# Antibody substitutions against an Amycolatopsis helix-turn-helix protein

The starting design is an antibody Fv with no reliably predicted position on its target, a helix-turn-helix domain-containing protein from Amycolatopsis. All structures and binding changes here are computed, not measured.

Target sequence: MSYTEFCDAGSSVFLTIRQTAWLLGVSESRVSWAIRVGLLRAVRRRSRVAIPVADVQRVLAGGDVR

Starting design: VH: EVQLVESGGGLVQPGGSLRLSCAASGFTIRNSMMHWVRQAPGKGLEWVASIHKIFVLDSYADSVKGRFTISADTSKNTAYLQMNSLRAEDTAVYYCARSGWLSGSSGNYVNVMSYWGQGTLVTVSS VL: DIQMTQSPSSLSASVGDRVTITCRASQSIYSIFAWYQQKPGKAPKLLIYSASNLASGVPSRFSGSRSGTDFTLTISSLQPEDFATYYCQQQDPDTSIYTFGQGTKVEIK

Computed backbone of the complex, before any changes:
């Protein structure tokens, strides 16, 4: 699943840890690390960790994460 | 236009060292997963190493761990492969590749090697 | 530790033939999968990403599919310019290790 495909399909504006890992090409543990150190922001939705697409876009666009 | 240009290949004796460079243009390497992939003469493709600067991640094939180091200098928009303790089996064309963006620095983002350089030949021989 | 078994190692076919190349992954895990074309003396070129999506500029005679751990590249009507070696590639997201199949050389009779 590509980033644009995910966004354009009218899906949630949030990604799971697994979807974020797939998009970025890193492990789920590295995504979890990024959340812990504040590189990525996460919220809780329906008892699950969710990463806003906008935050993934911010990281991809220039690397200024906070 | 995305371009990757490898340099630094050449002839080196076993046990020697070389540093390969991959100069990138048309995108910022900081935001991309960068790779080195090699191909021995008459053989298939072998992944060597990858780096992602933002996520502070590097990974290596078992065959090169402890001997090769991938790095990137974002101010020069250049990735490097430092190769130490070279062996005859390291003889190959070394390609630099970028994964992520399928078109420039926008559009679809998928972690596949969508852009490749022309390669640089490393020959390890006495 | 994911291994890719690509078959056949080589094949010969006539222009217009339907050609099928298969890669089998050693594990049934969720992974990113691609096909590459390489002509002699040239760098590889991305053909298929995410198992079935055509890369930009790739002719519609190319297609990819997945069934479990089996991945297939199909050329519906082989053309003279398809004379190349084809590689499958998978990434293990947990380890960030990339694995290529050994390649399939396509020769035109």
């Amino acid at each position: 699943m590509s980033y644009t495909e995910f966004c354009d399909a009218g899906s949630s504006v949030f990604l799971t840890i697994r979807q974020t890992a797939w998009l970025l090409g890193v492990s789920e543990s590295r995504v979890s690390w990024a959340i812990r150190v504040g590189l990525l922001r996460a919220v809780r939705r329906r008892s699950r960790v969710a990463i806003p697409v906008a935050d993934v876009q911010r990281v991809l666009a220039g690397g200024d994460v906070r | 236009e995305v371009q990757l240009v490898e340099s630094g290949g050449g002839l080196v004796q076993p046990g020697g060292s070389l540093r390969l460079s991959c100069a990138a243009s048309g995108f910022t390497i900081r935001n991309s997963m960068m790779h080195w992939v090699r191909q021995a003469p008459g053989k298939g493709l072998e992944w060597v190493a990858s780096i992602h600067k933002i996520f502070v991640l590097d990974s290596y094939a078992d065959s090169v761990k402890g001997r090769f180091t991938i790095s990137a200098d974002t101010s020069k928009n250049t990735a490097y492969l430092q190769m130490n303790s070279l062996r005859a089996e390291d003889t190959a064309v070394y390609y630099c590749a970028r994964s992520g963006w399928l078109s420039g620095s926008s559009g679809n983002y998928v972690n596949v090697m969508s852009y490749w350089g022309q390669g640089t030949l490393v020959t390890v021989s006495s | 530790d994911i291994q890719m078994t690509q078959s056949p190692s080589s094949l010969s076919a006539s222009v217009g033939d339907r050609v099928t190349i298969t890669c089998r992954a050693s594990q049934s895990i969720y992974s990113i999968f691609a096909w590459y074309q390489q002509k002699p003396g040239k760098a590889p070129k991305l053909l298929i990403y995410s198992a079935s999506n055509l890369a930009s500029g790739v002719p519609s005679r190319f297609s990819g599919s997945r069934s479990g751990t089996d991945f297939t590249l199909t050329i519906s009507s082989l053309q003279p310019e398809d004379f190349a070696t084809y590689y499958c590639q998978q990434q293990d997201p947990d380890t960030s290790i990339y694995t290529f199949g050994q390649g399939t050389k396509v020769e035109i009779k």

Residues are numbered sequentially along each chain. Each candidate is made from, and compared with, the baseline, meaning the best design so far.

## Candidate 1

Heavy-chain H52A and I54T with light-chain I32V are predicted to weaken binding. All three shrink side chains, in CDR-H2 and CDR-L1, but neither design has a dependable placement, so contacts cannot explain the result.

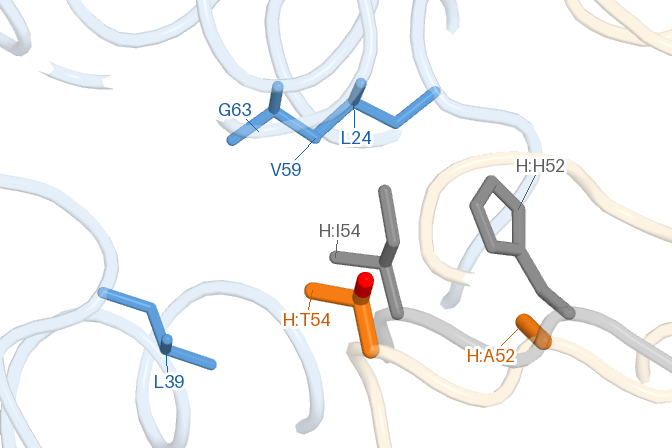
Heavy-chain I54T and H52A near target L24, L39 and V59, with old side chains gray, new ones orange and target residues blue. Only one of the repeated predictions is pictured each time, with dashes for its possible hydrogen bonds; the description keeps to bonds found in a majority of the models.

## Candidate 2

Heavy-chain S103L and Y109F are expected to hurt. Each removes a hydroxyl from CDR-H3, and the more hydrophobic loop still finds no clear site on the target.

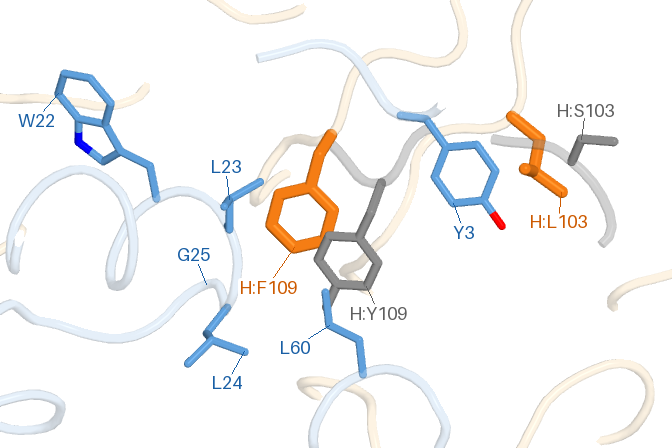
Heavy-chain Y109F and S103L with target Y3, W22, L23 and L60.

## Candidate 3

With heavy-chain N31S and Y109F and light-chain I32V, the design is inferior by the score. Its placement remains uncertain, leaving the cause unknown.

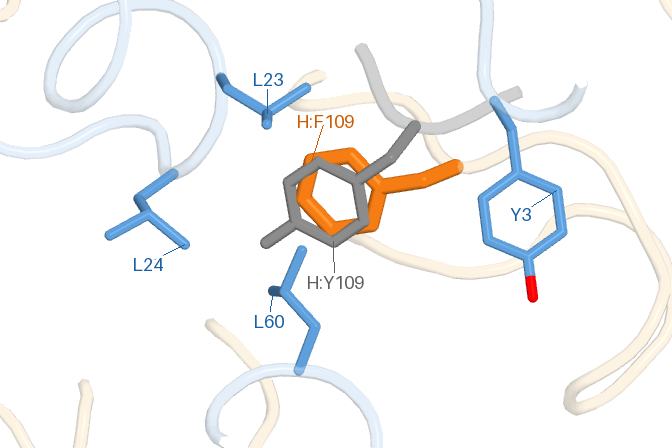
Heavy-chain Y109F beside target Y3, L23, L24 and L60.

## Candidate 4

Heavy-chain M33K and S103L with light-chain P93I are predicted to strengthen binding greatly, and all three enter the baseline. The antibody now takes a definite position. Heavy-chain K33 in CDR-H1 hydrogen-bonds to the backbone of target G25, using a donor that methionine lacks. Light-chain I93 in CDR-L3 rests against target W22, while heavy-chain L103 makes no lasting contact. The lysine and isoleucine are the likelier contributors, though neither is tested alone.

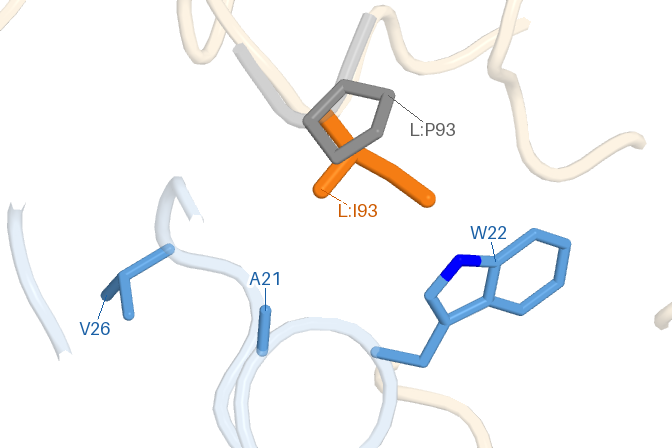
Light-chain P93I with target A21, W22 and V26.

## Candidate 5

Heavy-chain N31P and Y109L with light-chain I93F are far inferior by the score. In the baseline, these positions meet target V59 and G62, L23, and W22, respectively. The candidate has no reliable placement. Proline may distort CDR-H1, or the other side chains may fit poorly.

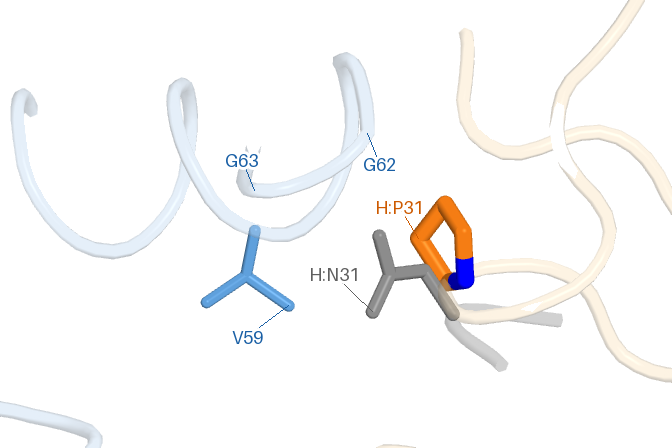
Heavy-chain N31P near target V59, G62 and G63.

## Candidate 6

Heavy-chain I54L and F55K with light-chain S31G are expected to hurt badly, and the binding mode becomes uncertain. Baseline heavy-chain F55 lies among target L24, V26, R30, A34, L39 and V59, with neighboring I54 also on L39. Light-chain S31 only grazes target W22. Putting a positive charge into that mostly hydrophobic patch, beside an arginine, is the most plausible cost.

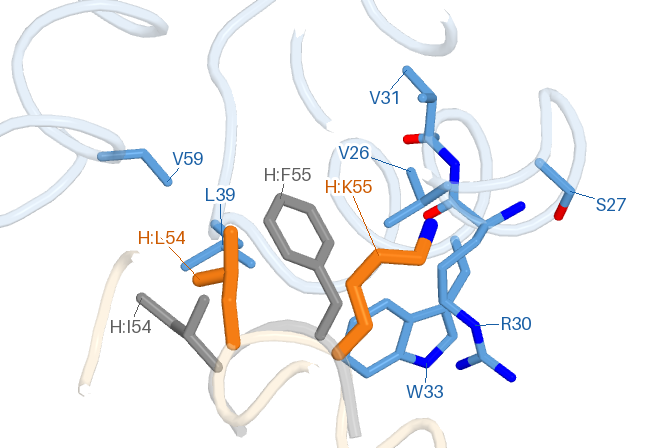
Heavy-chain F55K and I54L, overlaid on the earlier design's pose, with target V26, R30, L39 and V59.

## Candidate 7

Heavy-chain Y109L and light-chain Y30F are predicted to weaken binding. The leucine keeps target L23 and adds Y3 and F6, while the phenylalanine keeps target R18 and adds W22. However, heavy-chain N108 loses its hydrogen bond and packing with target Q19, and heavy-chain N111 loses its backbone bond to W22. These losses along CDR-H3 may outweigh the extra packing.

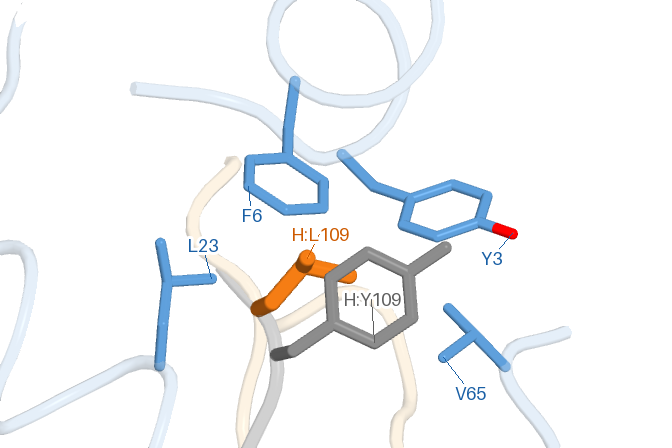
Heavy-chain Y109L with target Y3, F6 and L23.

## Candidate 8

Combining heavy-chain F55L and Y109R with light-chain Y30H gives a design far inferior by the score. It cannot be placed reliably. The substitutions remove the ring from the target's L24 and L39 patch, put a charge where tyrosine meets target L23, and shrink the ring against target R18. Any of these could contribute.

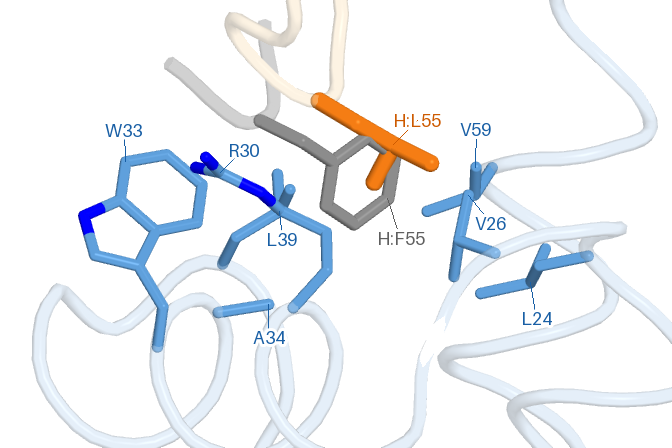
Heavy-chain F55L among target L24, V26, A34, L39 and V59.

## Candidate 9

Heavy-chain H52F, G104D and N111S are superior by the score and carry forward. Where the histidine touches only target V26, phenylalanine also reaches L24 and L60, plausibly a better match for this nonpolar surface. Heavy-chain D104 has no stable contact. The serine gives up the asparagine's hydrogen bonds to the target W22 and L23 backbone, and heavy-chain N108 leaves target Q19. That points to heavy-chain F52 as the source of the gain, without isolating it.

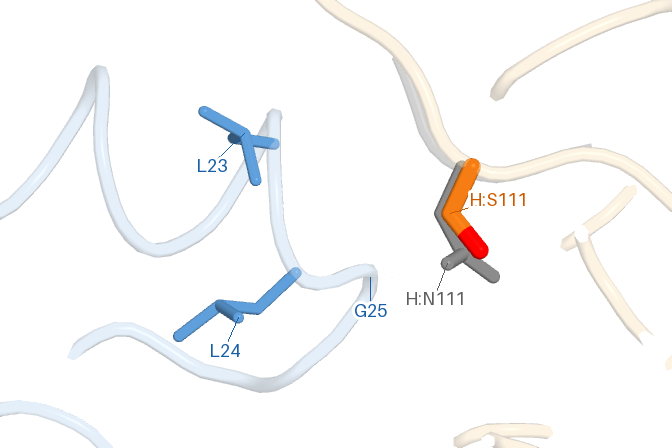
Heavy-chain N111S, with the old binder overlaid on the new pose, beside target L23, L24 and G25.

## Candidate 10

Heavy-chain F55N, W101I and S111D are predicted to weaken binding sharply. No clear docking position remains. Asparagine is polar for the phenylalanine's hydrophobic site, isoleucine offers less surface than tryptophan to target L23 and L60, and aspartate brings charge near target L23 and L24. Their effects cannot be separated.

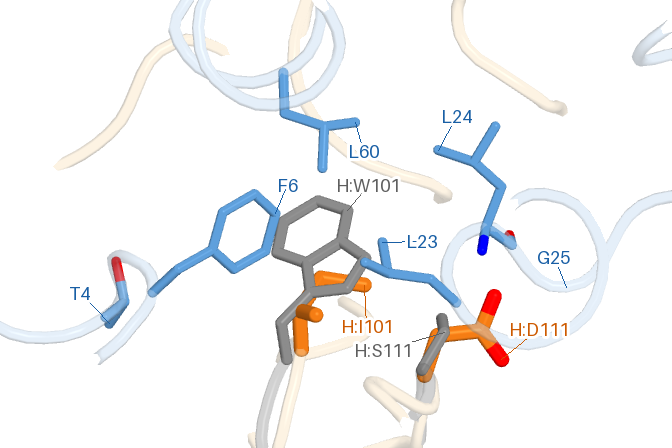
Heavy-chain W101I and S111D, overlaid on the earlier design's pose, with target F6, L23, L24 and L60.

## Candidate 11

Heavy-chain L57Y, Y109F and S111L leave predicted binding about level, so the baseline stays. The antibody shifts, and the ring at heavy-chain 109 moves from target F6 and L23 to V53 and Q57. The new tyrosine adds target S27, the leucine meets L24, and CDR-H1 gains G63. Meanwhile heavy-chain F55 loses target V59 and heavy-chain V110 loses target W22, so gains and losses appear to cancel.

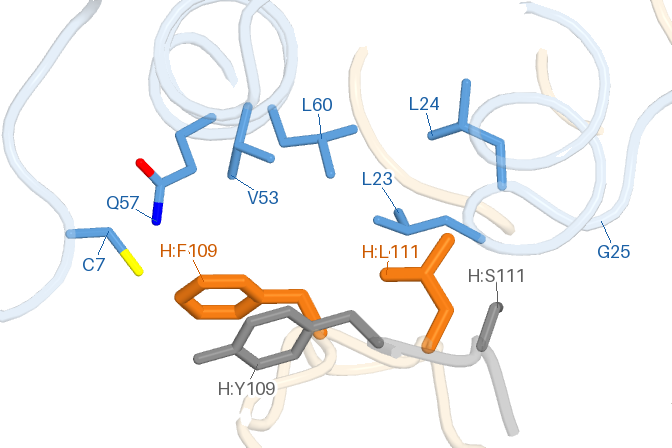
Heavy-chain Y109F and S111L with target L23, L24, V53 and Q57.

## Candidate 12

Heavy-chain K33M and S111N with light-chain I93L are expected to hurt. Methionine only brushes the target, losing lysine's hydrogen bonds to the L24 and G25 backbone. The leucine keeps most of isoleucine's contacts, while heavy-chain N111 and light-chain Q91 gain bonds to target L24 and G25, respectively. Those apparently do not compensate, which suggests that the lysine matters.

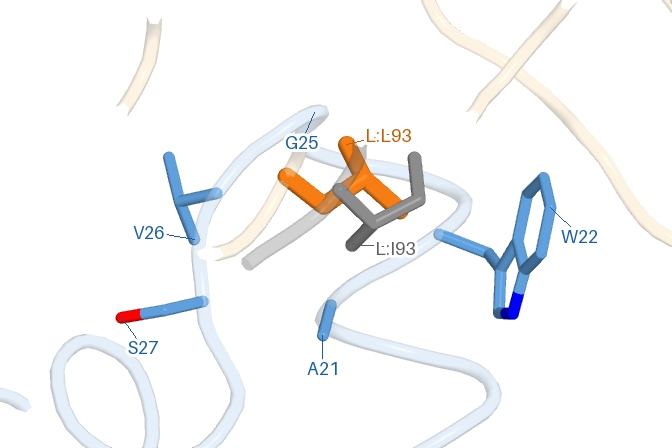
Light-chain I93L beside target W22, G25, V26 and S27.

## Candidate 13

Heavy-chain N31T with light-chain Y30V and D94N is inferior by the score. Threonine bonds to the backbone of target L60 instead of V59 and loses G62. Valine keeps target W22 but no longer reaches R18, and light-chain 94 stays marginal. Heavy-chain F55 also loses target V59. The lost packing may outweigh new heavy-chain contacts with target E5 and A9.

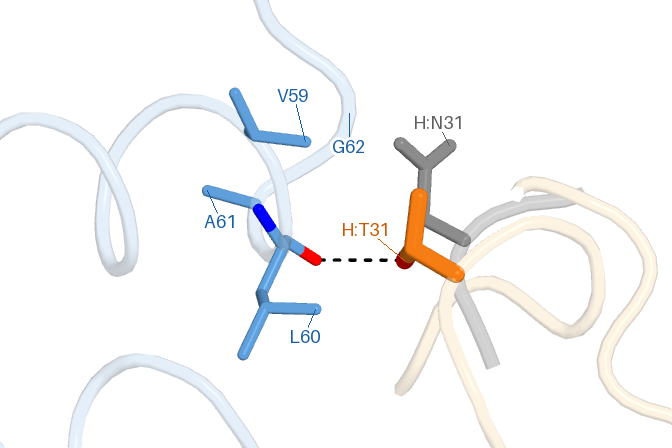
Heavy-chain N31T with target V59, L60 and G62.

## Candidate 14

Heavy-chain W101P and Y109F are predicted to strengthen binding, and both join the baseline. Each keeps its packing partners and adds target Y3. Backbone-to-backbone hydrogen bonds form between heavy-chain F109 and target L23, and between heavy-chain S111 and target W22. Proline may hold CDR-H3 in a shape that allows this pairing. Y109F also appears in earlier candidates that bring no gain, so any benefit from it may depend on context.

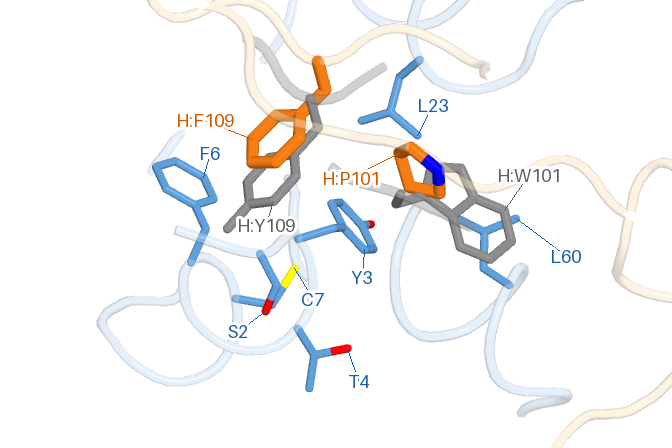
Heavy-chain Y109F and W101P with target Y3, F6, L23 and L60.

## Candidate 15

Heavy-chain I54V and S114V make little difference to the score and are not kept. The shorter side chain at 54 holds target L39 and loses V59, apparently at little cost. Heavy-chain 114 has no persistent contact in either form.

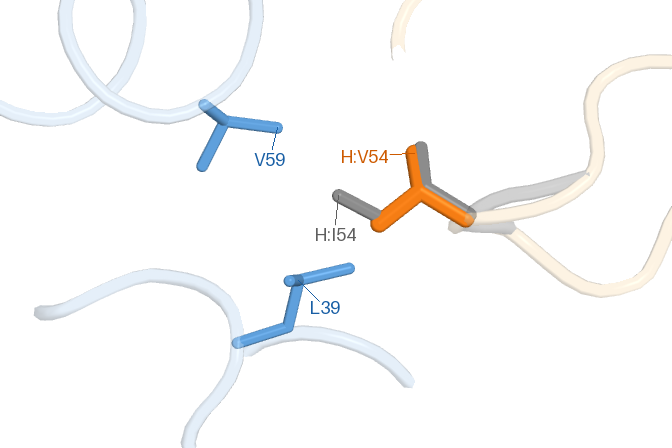
Heavy-chain I54V beside target L39 and V59.

## Candidate 16

Heavy-chain F52H, I54L and F55L are expected to hurt severely. Histidine loses target V26 and only skims L24. Both leucines lose target L39, and the one at 55 also loses A34 and V59, though it gains V26. Heavy-chain L57 comes away from target V26 and R30. CDR-H2 seems to lose too much hydrophobic contact for the small gains elsewhere to offset.

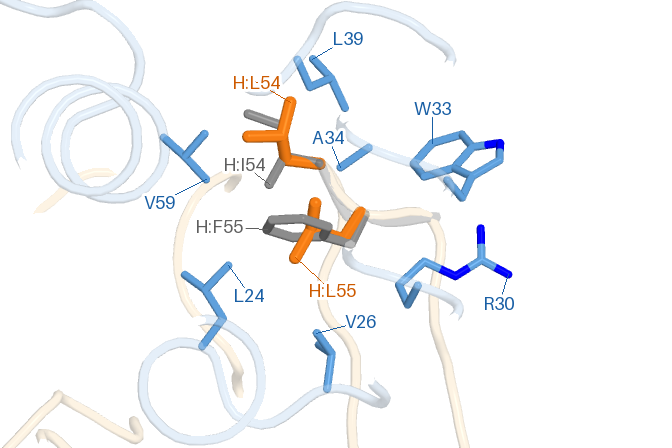
Heavy-chain F55L and I54L among target L24, R30, A34, L39 and V59.

## Candidate 17

With heavy-chain I29V, I54V and V56G, predicted binding is essentially unchanged, and the baseline stands. Heavy-chain 29 has no regular contact, V54 again keeps target L39 without V59, and glycine gives up target W33. Both lost contacts therefore look dispensable.

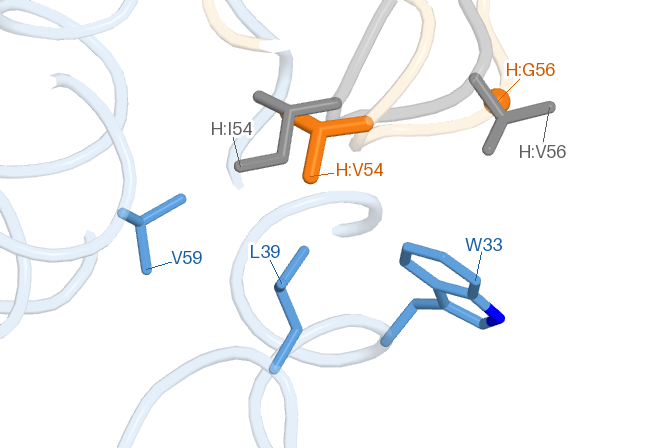
Heavy-chain I54V and V56G with target W33, L39 and V59.

## Candidate 18

Heavy-chain F109I with light-chain I32V is far inferior by the score. Isoleucine still meets target Y3, F6 and L23 and adds S2, but the backbone bond to L23 disappears. Heavy-chain N31, F52 and P101 lose target L60, L24 and L23, respectively. Light-chain V32 keeps target W22, and light-chain Y30 gains a bond to the target R18 backbone. The likelier cause is thus the beta-branched isoleucine unsettling CDR-H3, although I32V appears only in unfavorable candidates and may contribute.

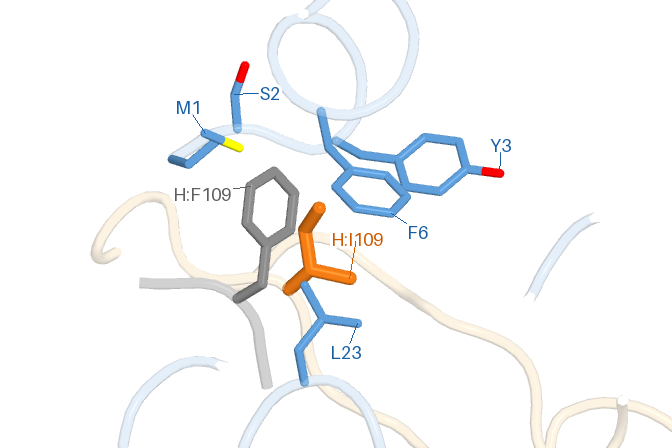
Heavy-chain F109I with target S2, Y3, F6 and L23.

## The resulting design

Candidate 14 is the best overall and is far superior to the start by the score. It carries heavy-chain M33K, H52F, W101P, S103L, G104D, Y109F and N111S, plus light-chain P93I.

Final design: VH: EVQLVESGGGLVQPGGSLRLSCAASGFTIRNSKMHWVRQAPGKGLEWVASIFKIFVLDSYADSVKGRFTISADTSKNTAYLQMNSLRAEDTAVYYCARSGPLLDSSGNFVSVMSYWGQGTLVTVSS VL: DIQMTQSPSSLSASVGDRVTITCRASQSIYSIFAWYQQKPGKAPKLLIYSASNLASGVPSRFSGSRSGTDFTLTISSLQPEDFATYYCQQQDIDTSIYTFGQGTKVEIK

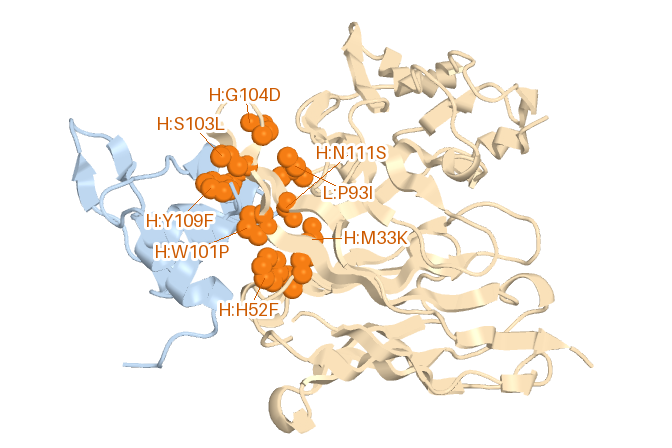
The final complex, with the target pale blue, the binder pale orange and side chains that differ from the start as orange spheres.

## What the target wants from a binder

The predictions favor hydrophobic packing supported by hydrogen bonds to the target backbone from W22 to G25. In CDR-H2, they favor phenylalanine at heavy-chain 52, against target L24 and V26, and at heavy-chain 55, among target L24, R30, A34, L39 and V59. In CDR-H3, they favor heavy-chain P101 and F109 together over target Y3 and L23, with the loop's backbone bonded to W22 and L23.

The preferred polar side chains are heavy-chain K33 and N31, which reach the backbone of target G25 and V59. Light-chain I32 and I93 supply aliphatic cover for target W22, and light-chain Y30 lays a ring against target R18. Heavy-chain 54 and 56 tolerate smaller residues, while L103 and D104 are carried along with no evident interface role.

The predictions argue most strongly against replacing heavy-chain F55, since every candidate with lysine, asparagine or leucine there fares much worse. They also disfavor nonaromatic residues at heavy-chain 109 and the loss of heavy-chain K33 or N31. Because every candidate combines substitutions, these preferences for single positions remain inferences.